The target is a Fis family transcriptional regulator from Caballeronia, possibly a single domain of it.

Target sequence: MGLQSRLAFEAVLHGKASRRDVLGVVQATLLTGFITEAGHGLLELGFIRQVEDEVLSILHSGEKDATWEFSEALLTSLRQIINEHDRQLRETRLGIVIAAVQKLDRRIASSSSKLSAA

Starting binder sequence: MSLREILEKFVEENIKTMSPQELAVDLIYIYFTYLYDIEDDDDDDDDESKRRKEAAKEVRKVLNKLYKIFEELEEEEEAQ

Predicted structure:
């Protein structure tokens, strides 16, 4: 039983990240943030927001350069977020998780629109 | 293999061993990963591009049905 976000993070840790893996890490980070906003997080929201900005920057620049490099500091931060993500999925009731998934769905739809406009 | 077939197989293999929360999150991850792959080929205005767009619509419908199923499971758990 693989967790898709954990598998994507492992690929990043081993320096073998594809665009798909980076996207998985971005999605896990955003979802962690949405669940934390809903009152079910142990990490500071500002910390999560900073990591979100960093991984989105890597995704956008990597789409141009095909380069997916993560600093050691960012990898340490992402490990904390992925561990928090796993905890949230174990301990947060389904309705809260589904609402966060729907927020992610809308966020991705919005980003597609902006990318097309550029 | 179509996105619909991938999602159905994933659900069949994991529904007895994964929590509904984990299943929901993994399905949305697969959906968005596939959606981005479709957008990379949008310059091909042929039958392949049309098939990919129709596949994305079908995956969205599957996701919407699963959201409703998961919400119903949550209500049953709260009633217990």
């Amino acid at each position: 039983m693989g967790l898709q976000s954990r598998l994507a993070f492992e690929a990043v840790l081993h320096g073998k990240a594809s665009r798909r893996d980076v996207l998985g890490v971005v999605q896990a980070t955003l979802l962690t943030g949405f669940i934390t906003e809903a009152g079910h997080g142990l990490l500071e929201l500002g910390f999560i927001r900073q990591v979100e900005d960093e991984v989105l920057s890597i995704l956008h620049s990597g789409e141009k350069d095909a380069t997916w490099e993560f600093s050691e500091a960012l990898l340490t931060s992402l490990r904390q977020i992925i561990n928090e993500h796993d905890r949230q999925l174990r301990e947060t009731r389904l309705g809260i998780v589904i609402a966060a998934v729907q927020k992610l769905d809308r966020r991705i739809a919005s980003s597609s629109s902006k990318l097309s406009a550029a | 293999m179509s996105l619909r077939e991938i999602l159905e197989k994933f659900v069949e293999e994991n529904i007895k061993t994964m929590s509904p929360q984990e299943l929901a999150v993994d399905l949305i991850y697969i959906y968005f990963t596939y959606l981005y792959d479709i957008e990379d080929d949008d310059d091909d205005d042929d039958d392949e591009s049309k098939r990919r767009k129709e596949a994305a619509k079908e995956v969205r419908k599957v996701l919407n049905k699963l959201y409703k199923i998961f919400e119903e499971l949550e209500e049953e758990e709260e009633a217990q």

Every statement about binding here rests on predicted structures; neither the structures nor the outcomes were measured.

## Variant 1: N14Y+V25I

The predicted effect of N14Y+V25I is strongly negative, and no reliable pose emerges. In the parent (the best design so far), binder Asn14 has no consistent target contact, while Val25, in helix 2, rests against target Leu31 and Leu89. Isoleucine's extra carbon may crowd that spot, though the two swaps cannot be separated.

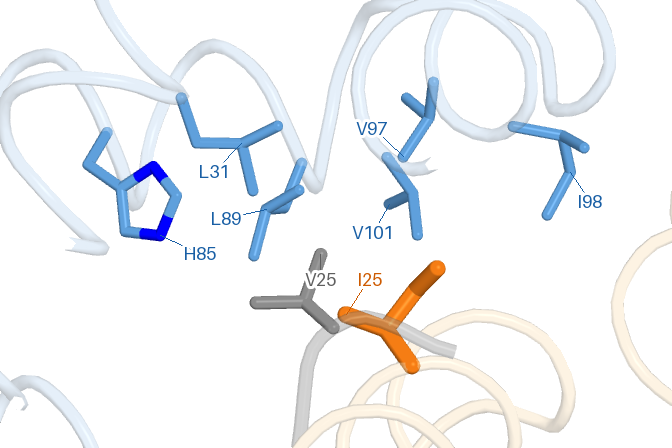
V25I laid onto the parent's pose near target Leu31, His85 and Leu89, with the old side chain gray, the new one orange and target residues blue. Dashes in these pictures mark polar contacts in a single prediction; a bond that most other predictions lack is treated as absent in the text.

## Variant 2: Y36M

Y36M leaves predicted affinity essentially unchanged. In binder helix 2, methionine lies against target Leu23 just as tyrosine did, suggesting that this contact needs no aromatic ring. The parent stays.

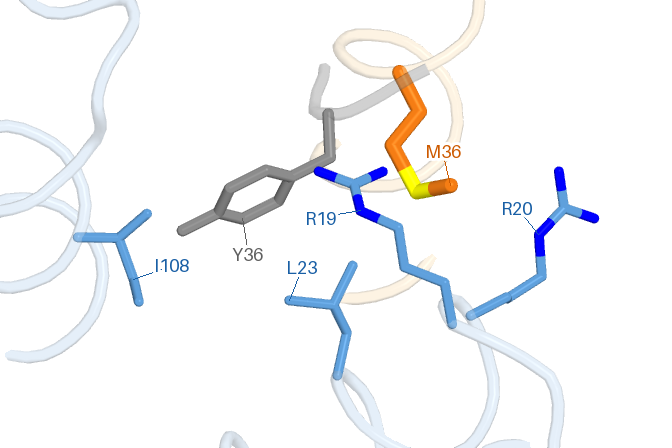
Y36M beside target Arg19, Arg20, Leu23 and Ile108.

## Variant 3: V25W+Y29L+Y36E

V25W+Y29L+Y36E underperforms badly in silico and cannot be placed with confidence. The parent's Val25 meets target Leu31 and Leu89, Tyr29 meets Gln4 and Gln27, and Tyr36 meets Leu23. Tryptophan may be too bulky, or glutamate too polar beside a leucine, but no single swap can be blamed.

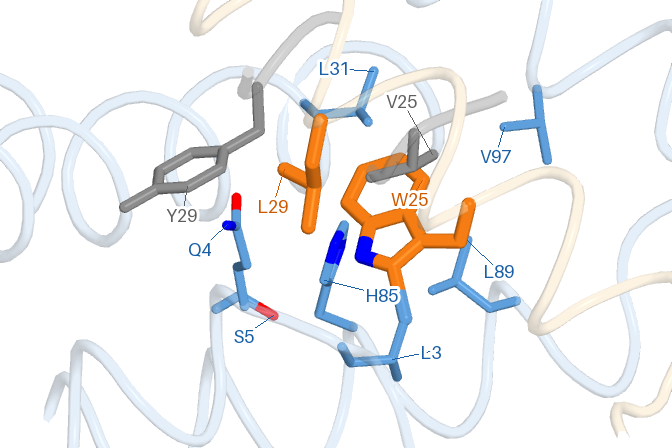
V25W and Y29L with target Gln4, Leu31, His85 and Leu89.

## Variant 4: R60M+F70Q+E71D

With R60M+F70Q+E71D, predicted affinity holds about level, although the pose changes. Along binder helix 3, Met60 trades arginine's salt bridge with target Asp105 for packing against Ile98 and Gln102. Gln70 loses phenylalanine's contact with Ile98 but keeps Leu94 and hydrogen-bonds to its backbone. Asp71 pairs with Arg93, whereas Glu71 only grazed Ile98 and Gln102. Gains and losses seem to cancel, and the parent is kept.

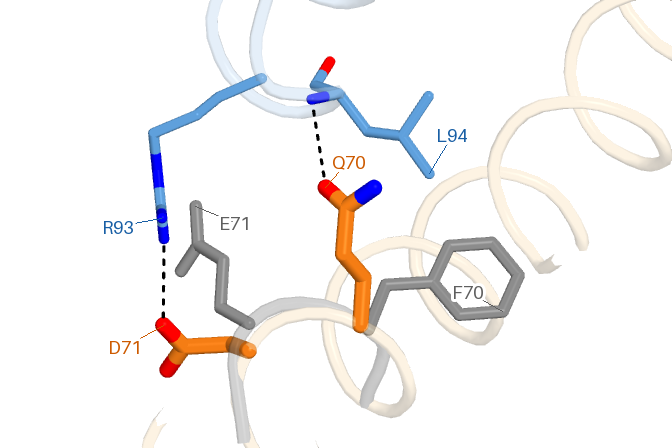
F70Q and E71D near target Arg93 and Leu94, with the old binder laid onto the new pose.

## Variant 5: Q21E+E74K

The modelled interface deteriorates sharply with Q21E+E74K, leaving no dependable pose. Binder Gln21 had nestled among target Leu89, Leu94 and Val97, hydrogen-bonding to the Thr92 backbone. Glutamate would bring charge into this greasy site and cannot donate a hydrogen bond. Binder Glu74 had a salt bridge with target Arg93, which lysine would repel. Either swap could be responsible.

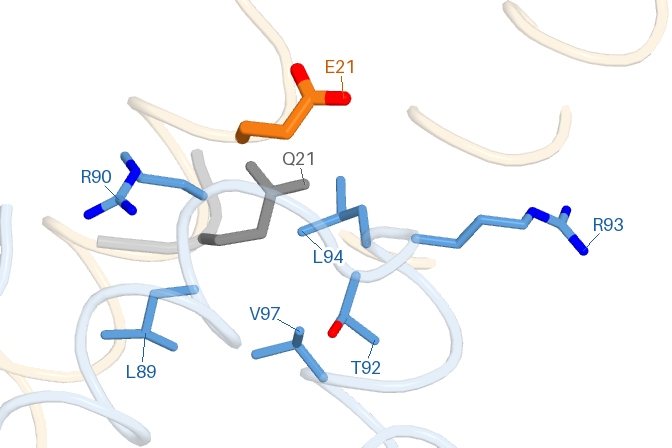
Q21E among target Leu89, Thr92, Leu94 and Val97.

## Variant 6: Y29L+F70L

Y29L+F70L outperforms the parent in silico. Binder Leu29 keeps tyrosine's contacts with target Gln4 and Gln27 using a smaller side chain. Leu70 only brushes target Leu94, where phenylalanine engaged both Leu94 and Ile98, and binder Tyr67 and Glu71 now settle against Ile98. Less bulk may let the helices seat better, though neither swap is tested alone. This variant becomes the parent.

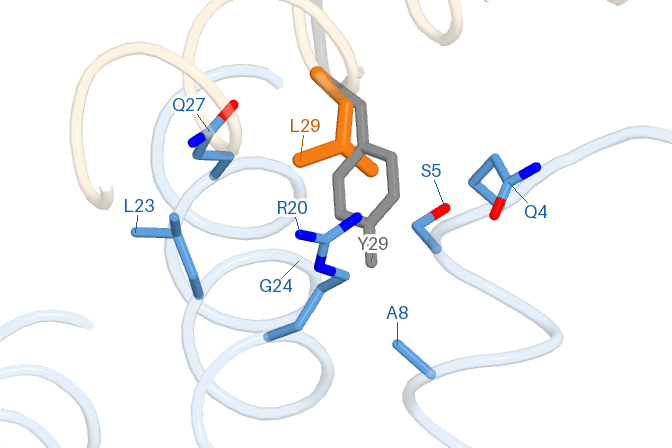
Y29L near target Gln4, Gly24 and Gln27.

## Variant 7: D37W+R60Q+E74N

Predicted affinity is far lower for D37W+R60Q+E74N, which yields no trustworthy pose. In the parent, binder Asp37 forms salt bridges with target Arg19 and Arg20, Arg60 pairs with Asp105, and Glu74 hydrogen-bonds to the backbone of Leu94 and Gly95. Removing these charges together plausibly costs too much polar anchoring.

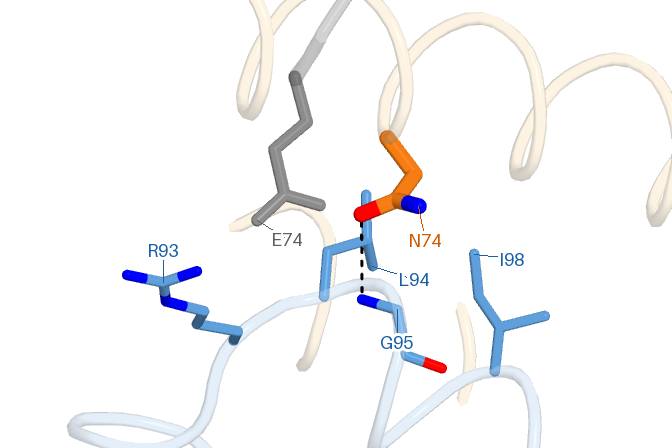
E74N beside target Arg93, Leu94 and Gly95.

## Variant 8: L29W

L29W has a negative predicted effect. Binder Trp29 retains the contacts with target Gln4 and Gln27, adds a hydrogen bond to Gln4, and reaches Arg20, Leu23 and Gly24. Touching more of the target does not help here, perhaps because the rigid ring fits less comfortably. Leu29 stays.

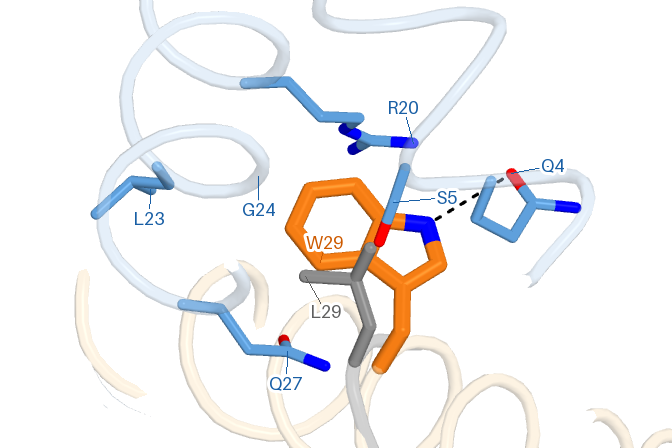
L29W among target Gln4, Arg20, Leu23, Gly24 and Gln27.

## Variant 9: E71Q

E71Q underperforms by a wide margin in silico. Binder Glu71 sat against target Ile98, whereas glutamine merely skims Ile98 and Gln102. Binder Tyr67 shifts from Ile98 toward Gln102 and Asp105, and Glu74 loses its hydrogen bond to the Leu94 backbone. The acid may help position helix 3, but these contacts hardly explain so large a drop.

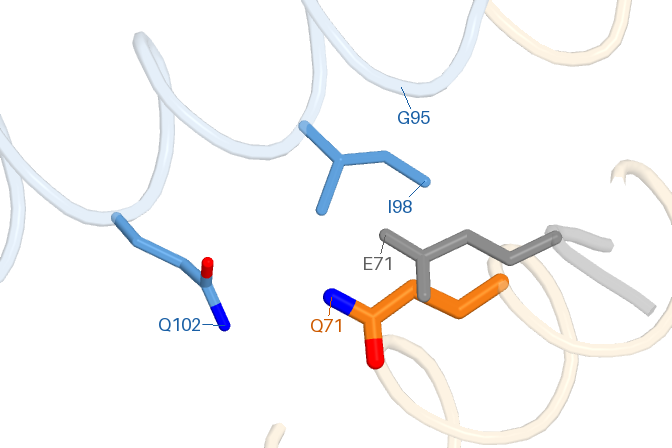
E71Q near target Gly95, Ile98 and Gln102.

## Variant 10: L29A+Y36R+Y67F

The predicted effect of L29A+Y36R+Y67F is severely negative, with no credible pose. Alanine removes most of the binder side chain that met target Gln4 and Gln27. Arginine replaces a tyrosine lying against target Arg19, Leu23 and Lys114, and phenylalanine drops the hydroxyl from the ring on Ile98 and Val101. Lost packing and charge repulsion are both possible causes.

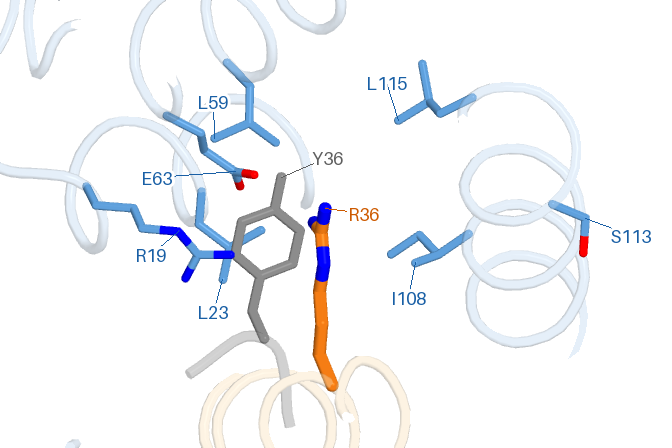
Y36R with target Arg19, Leu23, Leu59 and Glu63.

## Variant 11: Y36R

On its own, Y36R lowers predicted affinity. Binder Arg36 keeps target Leu23 and gains a salt bridge with Glu63, but loses the packing against Arg19 and Lys114 and the backbone hydrogen bond to Arg19. A positive charge probably sits poorly near those basic residues. The milder loss suggests that L29A or Y67F also hurt variant 10.

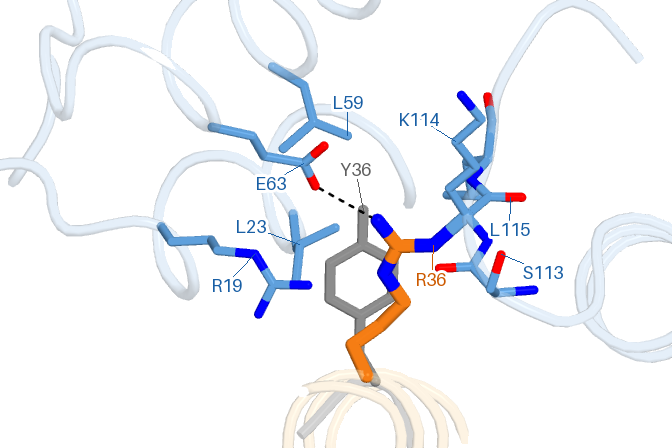
Y36R near target Arg19, Leu23, Glu63 and Lys114.

## Variant 12: E39Q+Y67R

E39Q+Y67R makes the modelled interface deteriorate. Binder Gln39 reaches target Lys114, where glutamate had only skirted Ser112 and Ser113. Arg67 keeps target Ile98 but gives up Val101, and binder Asp37 loses its salt bridge with Arg20. Tyrosine likely covers the nonpolar patch better, although the swaps are not tested separately.

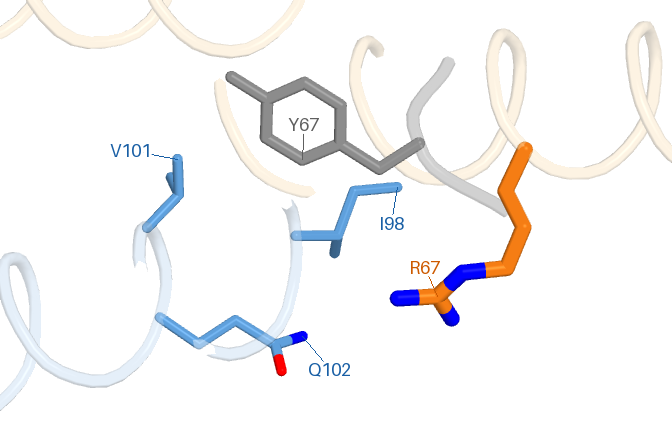
Y67R beside target Ile98, Val101 and Gln102.

## Variant 13: D26K+L29M+R60M

For D26K+L29M+R60M, predicted affinity is much lower and the pose is uncertain. The parent's Asp26 lies against target Leu3 and Gln4 and accepts a hydrogen bond from the Gln4 backbone, which a lysine side chain cannot do. The methionines replace Leu29, against target Gln4 and Gln27, and Arg60, the partner of Asp105. Since variant 4 tolerated R60M, albeit in another pose, D26K is a reasonable but unproven suspect.

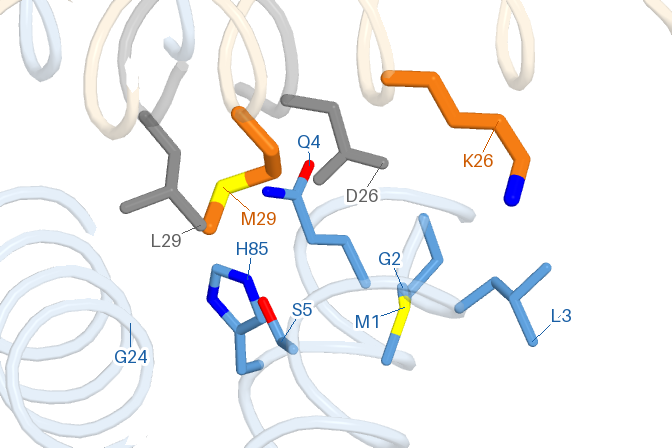
L29M and D26K near target Leu3, Gln4 and Gly24.

## Variant 14: I28Q

The modelled interface improves with I28Q. In binder helix 2, Gln28 keeps isoleucine's contact with target Val101 and also reaches Gln27. Binder Leu29 gains a backbone hydrogen bond to Gln27, and Phe32 leaves Asp105 while picking up Leu23 and Leu115. A longer, polar-tipped side chain seems to suit this mixed surface, even though binder Asp37 loses its salt bridge with Arg20. This is the new parent.

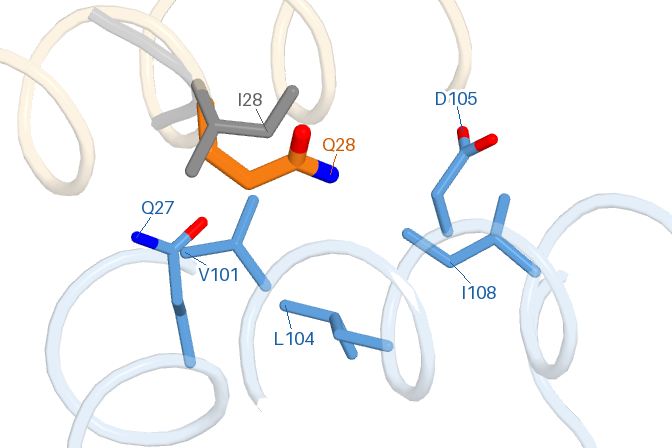
I28Q among target Gln27, Val101 and Leu104.

## Variant 15: E74K

E74K alone has a strongly negative predicted effect, and no convincing pose remains. The parent's Glu74 rests on target Leu94 and hydrogen-bonds to its backbone. Lysine cannot accept that bond and would bring positive charge close to target Arg93. This swap could have been enough to undo variant 5.

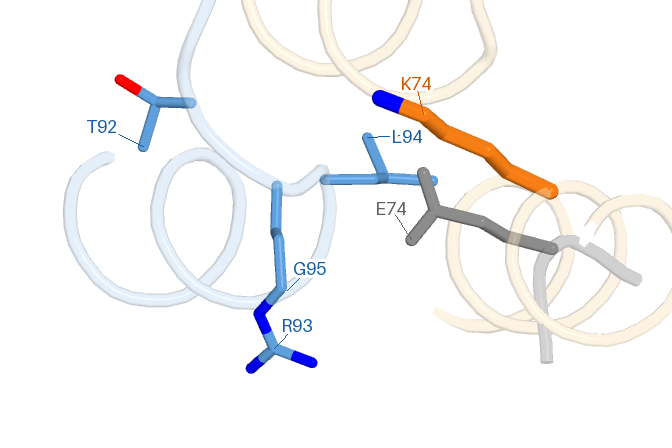
E74K laid onto the parent's pose beside target Arg93, Leu94 and Gly95.

## Variant 16: Y36M+E39L+R52N

Predicted affinity is higher with Y36M+E39L+R52N. Binder Met36 keeps target Leu23, Lys114 and the backbone hydrogen bond to Arg19, while trading packing on Arg19 and Leu59 for Leu115. Leu39 only grazes Ile108 and Lys114, whereas glutamate lay against Lys114. Binder position 52 has no consistent target contact before or after. Elsewhere, binder Phe10, Val25 and Asp26 gain target Met1, His85 and Leu3, respectively. Y36M was neutral on the starting design, so the gain may depend on the combination. All three swaps are kept.

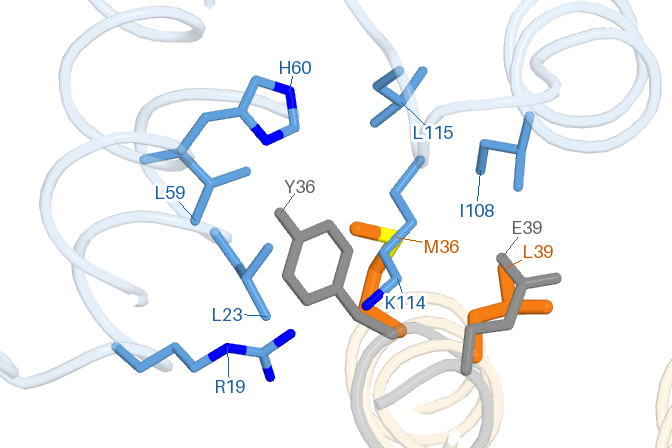
Y36M and E39L near target Arg19, Leu23, Ile108, Lys114 and Leu115.

## What the predictions favor

The best design is variant 16, which carries I28Q+Y29L+Y36M+E39L+R52N+F70L. It far outperforms the starting binder in silico, and its interface is predicted with confidence.

Final binder sequence: MSLREILEKFVEENIKTMSPQELAVDLQLIYFTYLMDILDDDDDDDDESKRNKEAAKEVRKVLNKLYKILEELEEEEEAQ

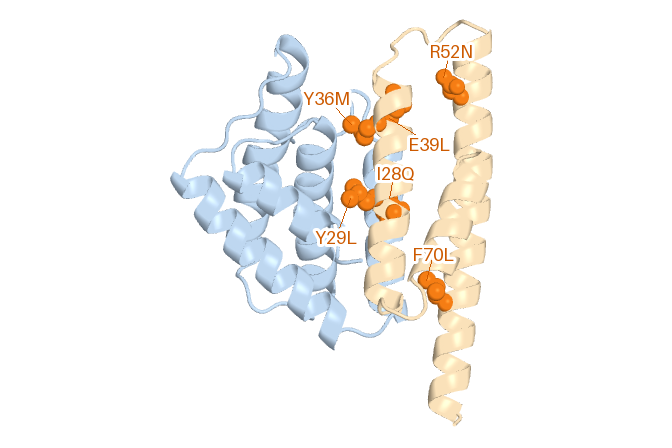
The final complex, with the target pale blue, the binder pale orange and side chains that differ from the start as orange spheres.

Binder helix 2 carries most of the modelled interface. The predictions favor glutamine at 28, between target Gln27 and Val101; leucine at 29, against Gln4 and Gln27; and an uncharged methionine or tyrosine at 36, against Leu23. Binder Phe32, never varied, covers target Leu23, Val26 and Ile108. Binder Gln21 and Val25 occupy the nonpolar patch around target Leu89, and Asp26 holds the Gln4 backbone. These three look worth keeping, though they were only changed alongside other positions.

On binder helix 3, the predictions favor Tyr67 over target Ile98 and Val101, with glutamates at 71 and 74 near Leu94. Complementary charges complete the interface: binder Asp37 pairs with target Arg19, Asp40 and Asp42 with Lys114, and Arg60 with Asp105.

The clearest things to avoid in the binder are tryptophan at 29, arginine at 36, glutamine at 71 and lysine at 74, each of which lowers predicted affinity on its own. An added hydrogen bond or salt bridge is no guarantee of improvement, and the models appear to prefer side chains that match the local space and charge.